# Minibinder mutations against 5-oxoprolinase subunit PxpA

A phenylalanine in a surface loop marks this site on 5-oxoprolinase subunit PxpA, from Gammaproteobacteria. Beside it lie hydrophobic strand residues, and farther along are charged side chains and the target's C-terminus. All structures and binding outcomes here are computed, not measured.

Target sequence: MLINCDLGEGFGAWTMGPDAALLPLLDLANIACGFHAGDAHIMRATVAAAKRHGVRIGAHVGYPDLAGFGRRALPSSAEEVIDWTLYQWGALGGIARQQHVMPEYIKPHGALYHRLHQDIPTLEQWCQALKALPDRPALMLMAGPAGAQARACAEAHGFFVIAEAFADRSYEGSGQLRPRHLPNAVLADGQAMQAQVRSLQLGSLTVDGGQDIEIKAQTLCVHSDSAGAFDMASRLRAILET

Starting binder, 67 residues with two helices: MSLIKTEAEMRREAREKGEQRLARLFAKVASGELDLTPDEIADSIARIQQQAGDFYEFLRLRNESLQ

Predicted structure:
């Protein structure tokens, strides 16, 4: 089970999390590409740091919504979503290639992640456009029933799908994550997180009402908010290793 | 620069990750930060080796997808 985390989510003089402390704990780094967060200087520094720690990198692409951190759905065409993705992929690609690093995957951010899982016609056009890239990226998409259509669509277009689950978020019976604004959306209890991680290692979760949902993931995401991010990532690594 | 790697490159990358994690485990045991029994240390070594194997399998599957 690999660990992935969002990195490079600062802007200018701002920092969003303890990126340098997180890197030794990670397998995959989702690097912000300057739309929802990040900028050229932060991207370059984040790529360099990931390289030093042997962490593989992907483009964390979002809506052009710095003020909303890419968490607001913007009315947009499939063509706009494609162009925003290609722009951000190219930006990280140019910065990384200068350092002899190749970005390997795309993970959509925030509202764009939800859009691409829910709006299958847009996802189909998005995949059709991206498969023309000579350095065809892998696509990191949601594991379990909530991501099943999206993963099938990507696979039908010939993409390698990195299925991800969430170590620090509550699941609902649909396989969707509990919305962030609702109570208990984030697992704060270390024993609850450990139990969820152990279940995810076995490929399933028991949700409310005793229903089991199948969640087969290759990677677990831990969120790097500004408080407790290092402790959460350290806990996840410890659970996987001890 | 190519995303396609040789078998030797993939095994080396996964081995190096596992070795770094084992070194971190042993440093924590030696400093007293982790208070593990010999059996718990053996279990942790096996889990770290499995995590390195998972990383190798990811690299292998990714490499195949580029062929």
């Amino acid at each position: 089970m690999l660990i992935n985390c969002d990195l490079g989510e600062g802007f200018g003089a701002w920092t969003m999390g303890p990126d340098a402390a997180l890197l030794p704990l990670l397998d995959l780094a989702n690097i912000a590409c300057g739309f929802h967060a990040g900028d050229a200087h932060i991207m370059r520094a984040t790529v360099a740091a990931a390289k030093r720690h042997g962490v593989r990198i992907g483009a964390h692409v979002g809506y052009p919504d710095l003020a909303g951190f890419g968490r607001r759905a913007l009315p947009s065409s499939a063509e706009e979503v494609i162009d925003w993705t290609l722009y951000q992929w190219g930006a990280l690609g140019g910065i990384a290639r200068q350092q002899h690093v190749m970005p390997e995957y795309i993970k959509p951010h925030g509202a764009l992640y939800h859009r691409l899982h829910q709006d299958i016609p847009t996802l189909e056009q998005w995949c059709q456009a991206l498969k023309a890239l000579p350095d065809r990226p892998a696509l990191m998409l949601m594991a379990g029933p909530a991501g099943a259509q999206a993963r099938a669509c990507a696979e039908a277009h010939g993409f390698f799908v990195i299925a991800e689950a969430f170590a620090d978020r509550s699941y609902e019976g649909s396989g969707q994550l509990r919305p962030r604004h609702l109570p208990n959306a984030v697992l704060a209890d270390g024993q609850a997180m450990q139990a969820q991680v152990r279940s995810l290692q076995l490929g399933s979760l028991t949700v409310d009402g005793g229903q089991d949902i199948e969640i087969k993931a290759q990677t677990l995401c831990v969120h790097s908010d500004s408080a407790g991010a290092f402790d959460m990532a350290s806990r996840l690594r410890a659970i996987l290793e001890t | 620069m190519s995303l396609i790697k040789t078998e030797a490159e993939m095994r080396r990358e996964a081995r190096e990750k596992g070795e770094q994690r084992l070194a971190r485990l042993f440093a924590k045991v030696a400093s007293g930060e982790l208070d593990l029994t010999p059996d718990e240390i053996a279990d942790s070594i096996a889990r770290i080796q499995q995590q390195a194997g998972d990383f190798y399998e990811f690299l292998r599957l990714r490499n195949e997808s580029l062929q």

Each design mutates the parent sequence, the best binder so far, and is compared with it.

## E13P + R47Y

Binder E13, in helix 1, forms a salt bridge with target R56. Binder R47, in helix 2, lies against target L240, E241 and T242, hydrogen-bonding to the T242 backbone. The variant should bind far less tightly than the parent sequence.

No reliable pose emerges. Proline may distort the helix, and tyrosine may suit the acidic C-terminus poorly.

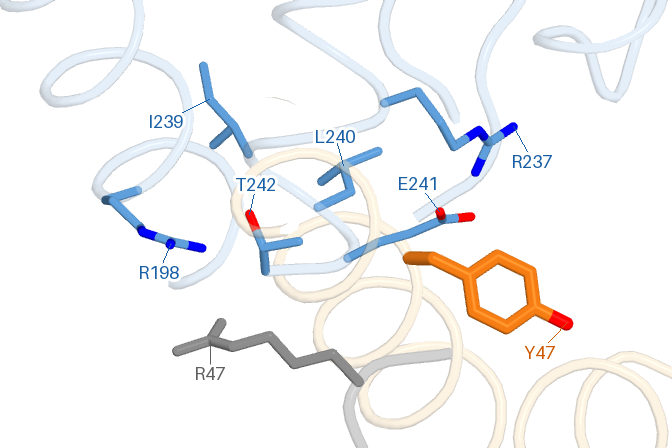
R47Y overlaid on the parent pose near target L240, E241 and T242, with the old side chain gray, the new orange and target residues blue. Here and below, any dashes link polar atoms that lie close in one sampled model; the text counts only contacts that most of the models share.

## K5L + L61R

Binder K5, in the N-terminal loop, sits near the like-charged target R56, while L61 in helix 2 rests on target F160. In predicted binding, the pair is an improvement and becomes the parent sequence.

L5 only grazes R56, R61 keeps the F160 contact, and binder R62 gains contact with target E104. Relief of charge repulsion may help, though neither mutation is tested alone.

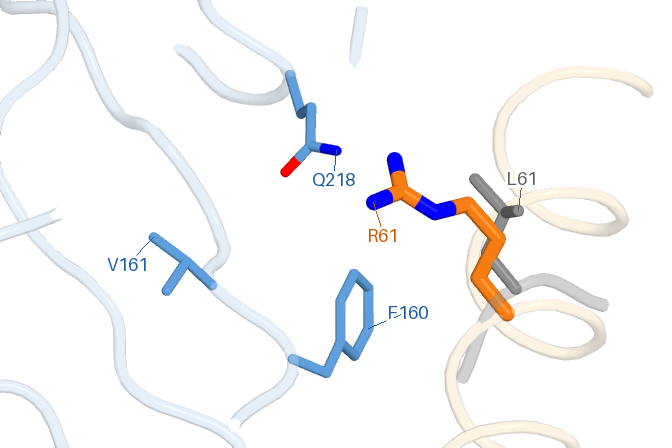
L61R beside target F160, V161 and Q218.

## R24K + R47S + I48V + R61F

Binder R24 brushes target P24 and E241. Binder R47 contacts target E241 and T242, I48 meets E241, and R61 lies on F160. Predicted affinity falls far below that of the parent sequence.

The complex cannot be modelled confidently. Shortening both 47 and 48 may remove support at the target's C-terminus.

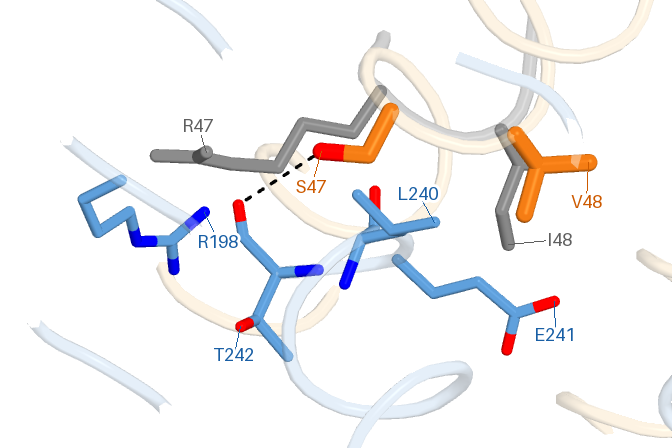
R47S and I48V near target L240, E241 and T242.

## Q51N

Binder Q51, in helix 2, makes only glancing contact with target M1, R237 and L240. Predicted binding rises, and Q51N joins the parent sequence.

N51 hydrogen-bonds to the target's L240 backbone, and binder S44 to its E241 backbone. The shorter amide probably fits this polar pocket better.

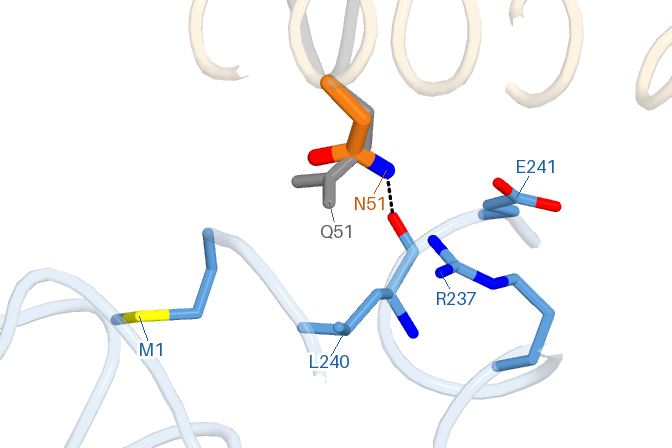
Q51N among target M1, R237, L240 and E241.

## E40Q + F55M

Binder E40 has no lasting target contact, whereas F55 in helix 2 sits against target L2, D27 and R56. Benchmarked against the parent sequence, the variant ranks lower for predicted binding.

Q40 stays clear of the target, and M55 keeps the same neighbours, so the contacts do not explain the loss.

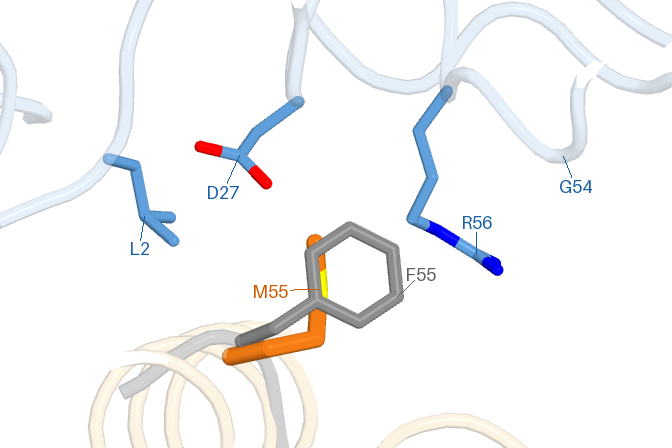
F55M near target L2, D27 and R56.

## F55M

Here only binder F55 changes, the ring against target L2, D27 and R56. This yields a binder expected to grip less firmly than the parent sequence.

M55 reaches L2 and D27 but loses R56. In this background, a flat aromatic ring may fill the space better than a flexible chain.

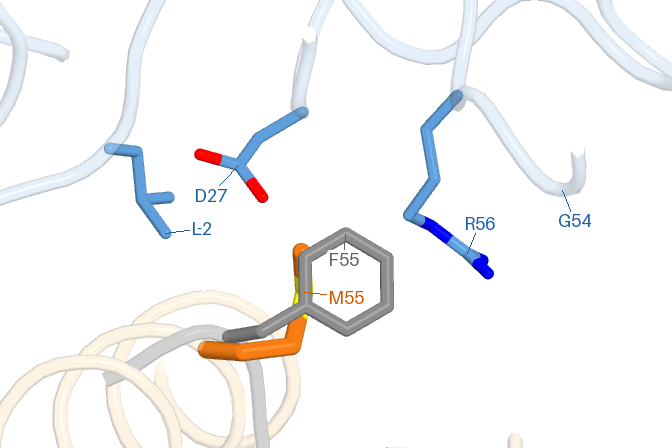
F55M alone, with target L2, D27 and R56.

## F55M + F58L

Along with F55, this design replaces binder F58, which touches target L2, L28, R56, F160 and I162. The variant should bind less tightly than the parent sequence.

M55 loses D27, L58 loses L28 and R56, and the hydrogen bond from binder N51 to target L240 disappears. Contacts gained elsewhere apparently do not compensate.

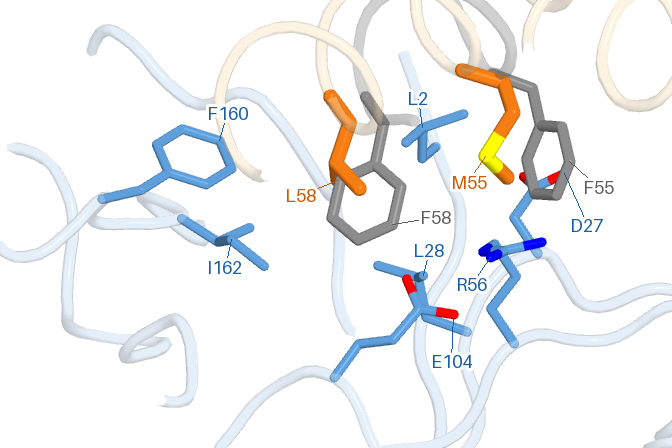
F55M and F58L against target L2, L28, R56, F160 and I162.

## M1E + R21K + S44E + R61I

Binder M1 skims target R97, M102 and D135. Binder R21, in helix 1, forms salt bridges with target D27 and E241, while S44 bonds to the E241 backbone and R61 rests on F160. In predicted binding, this is a large step backward.

There is no dependable pose. Lysine may not reproduce arginine's reach to both acids, and E44 could repel target E241.

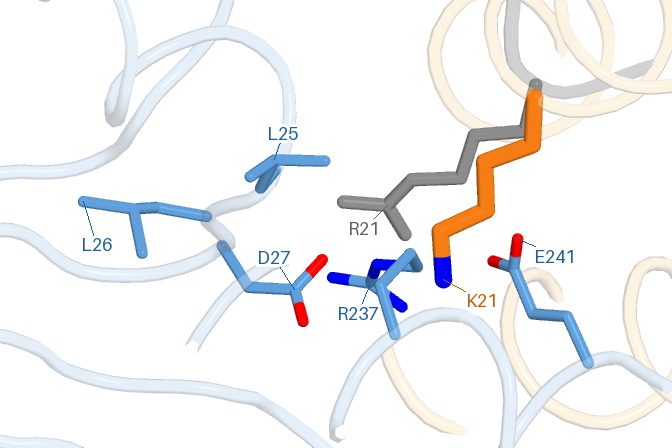
R21K overlaid on the parent pose near target D27, R237 and E241.

## R21S + I48K

Both binder residues touch target E241, R21 through a salt bridge and I48 through packing, and R21 also pairs with target D27. Predicted affinity decreases sharply.

The binder finds no convincing placement. Serine is too short for those salt bridges, a plausible cause, though K48 may contribute.

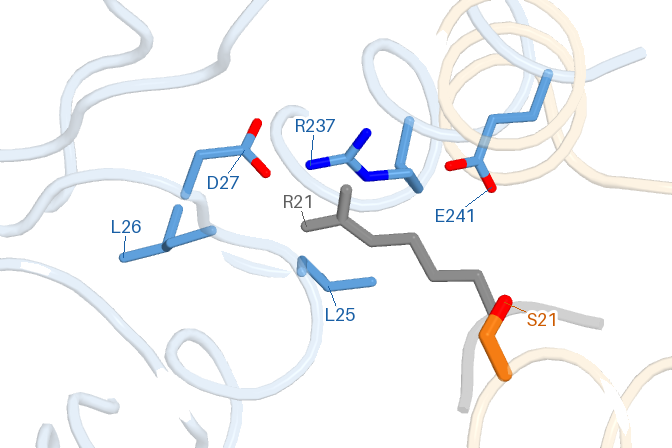
R21S overlaid on the parent pose near target D27, R237 and E241.

## M1L + R21Y + I48K + N51V

Binder M1 lightly touches the target around M102, R21 bridges target D27 and E241, I48 meets E241, and N51 bonds to the L240 backbone. Predicted binding drops steeply.

The pose is again uncertain. Tyrosine lacks arginine's charge and valine lacks asparagine's amide, so several polar links are probably lost together.

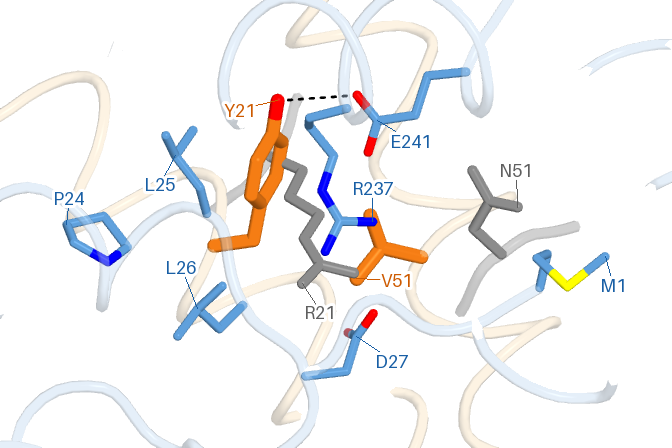
R21Y and N51V near target M1, D27, R237 and E241.

## E13A + Q20F + F55M + F58L

Binder E13 pairs with target R56, Q20 in helix 1 has no stable contact, and F55 and F58 cover the patch around target L2. Benchmarked against the parent sequence, the variant ranks higher for predicted binding and replaces it, carrying all four mutations forward.

F20 settles on target P24, while A13 hardly reaches R56. Binder K17 takes over the salt bridge to target D27 from R21, which gains a bond to the P24 backbone. M55 and L58 remain on target L2. Since F55M + F58L loses ground alone, the gain comes with E13A + Q20F, plausibly through the new ring-on-proline contact.

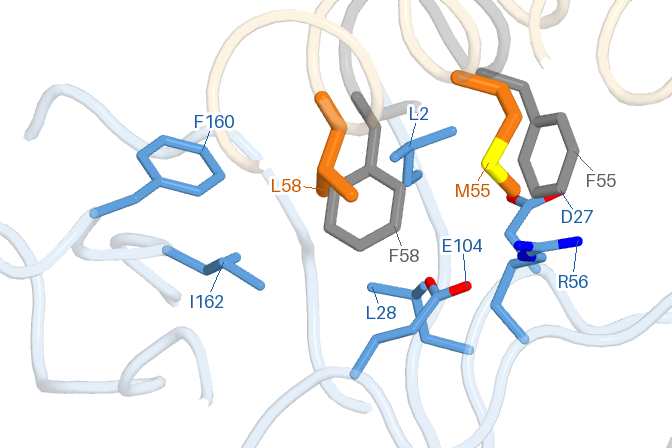
F55M and F58L near target L2, D27, R56, F160 and I162.

## A13E + S44H

Binder A13 is just within reach of target R56, and S44 hydrogen-bonds to the target's E241 backbone. The pair yields a binder expected to grip far less firmly than the parent sequence.

No trustworthy pose results. Earlier parents accommodate E13, so the bulkier H44 is the likelier cause, although the background has changed.

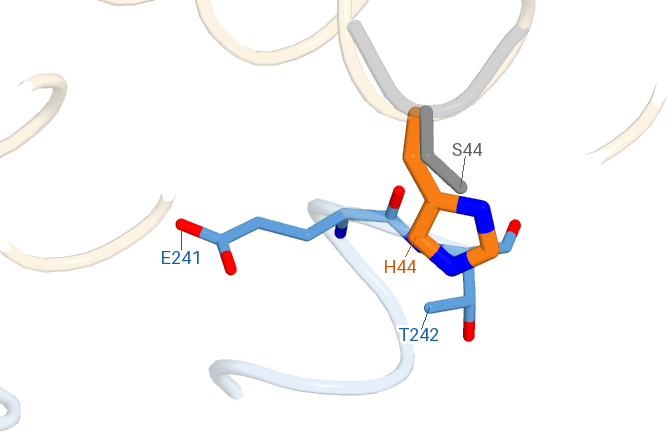
S44H overlaid on the parent pose beside target E241 and T242.

## R21K + N51H

Binder R21 now bonds to the target's P24 backbone, lies against R237 and pairs with E241. Binder N51 now hydrogen-bonds to target D27 and the M1 backbone. The variant should bind much less tightly than the parent sequence.

Its placement is unresolved. Either mutation could upset the polar network around target D27 and E241.

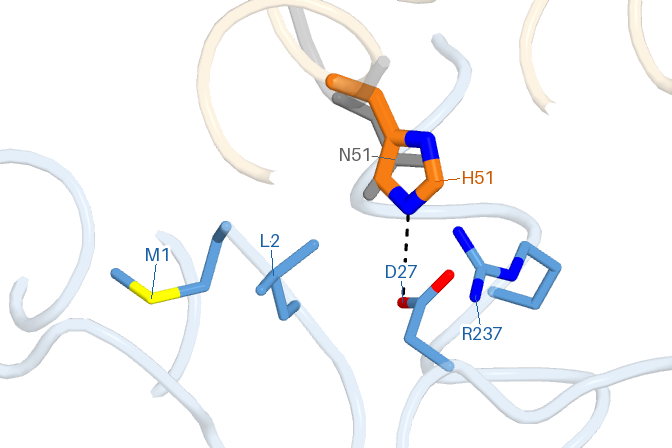
N51H from the double mutant, near target M1, D27 and R237.

## N51H

This design replaces only binder N51, the partner of target D27 and the M1 backbone. In predicted binding, it is a step backward.

H51 keeps both hydrogen bonds, so the contacts leave the decline unexplained. The much larger loss with R21K added suggests that arginine's guanidinium group, beyond its charge, matters at 21.

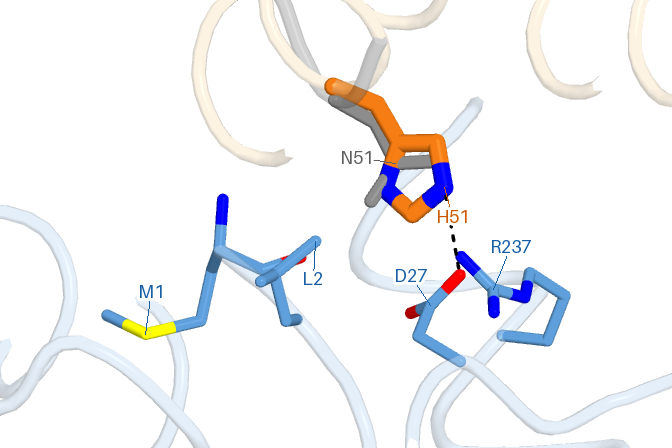
N51H alone, near target M1, D27 and R237.

## M1Y + K17Y + R47G + S65T

Binder M1 touches target R97 and M102, and K17 bonds to target D27 and the L26 backbone. Binder R47 holds target E241 and T242, while S65 meets F160. Predicted affinity is greatly reduced.

Y1 and T65 keep their contacts, but Y17 trades the salt bridge for a hydrogen bond, G47 lets go of E241 and T242, and binder F20 leaves target P24. These losses, and glycine's tendency to loosen helices, may all contribute.

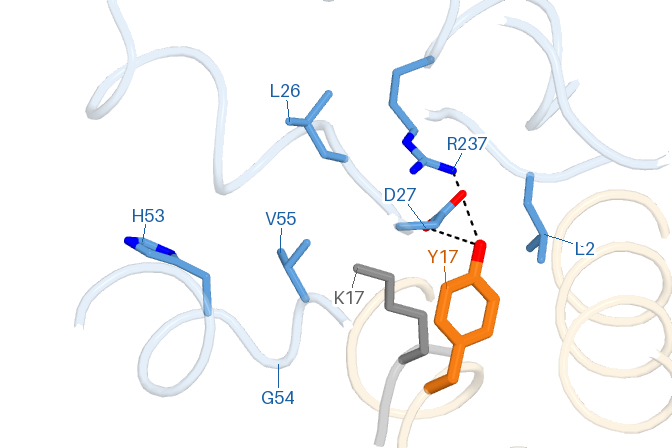
K17Y near target L26, D27 and G54.

## What the target asks of a binder

The best design carries K5L + E13A + Q20F + Q51N + F55M + F58L + L61R. It has a confidently modelled interface and is predicted to bind far better than the start.

Final sequence: MSLILTEAEMRRAAREKGEFRLARLFAKVASGELDLTPDEIADSIARIQQNAGDMYELLRRRNESLQ

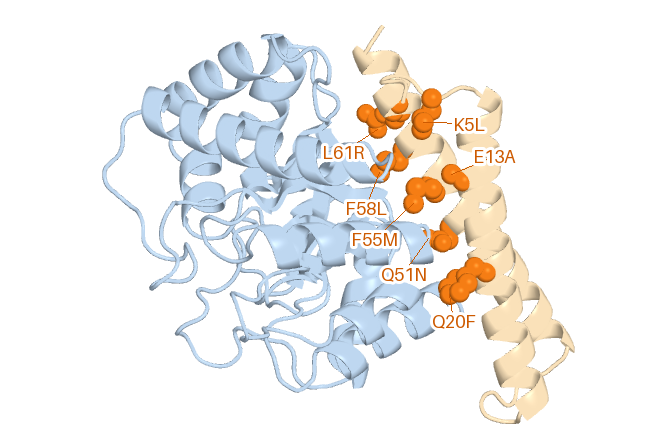
The final complex, with the target pale blue, the binder pale orange and side chains that differ from the start as orange spheres.

The predictions favor hydrophobic side chains at binder 55 and 58, over target L2, F160 and I162, with R61, R62 and S65 surrounding F160. Methionine at 55 and leucine at 58 appear in an improved design only alongside A13 and F20, the latter resting on target P24. A neutral residue at binder 5 may avoid repelling target R56.

Around target D27, E241 and T242, the predictions favor binder K17, R21 and R47, a small polar S44, a hydrophobic I48 and a short amide at 51. They argue against histidine at 51, proline in helix 1 and bulky or acidic residues at 44. Every design replacing R21, S44, R47 or I48 fares far worse in the models, though always with other mutations present, so these positions are best kept, with the clearest evidence for R21.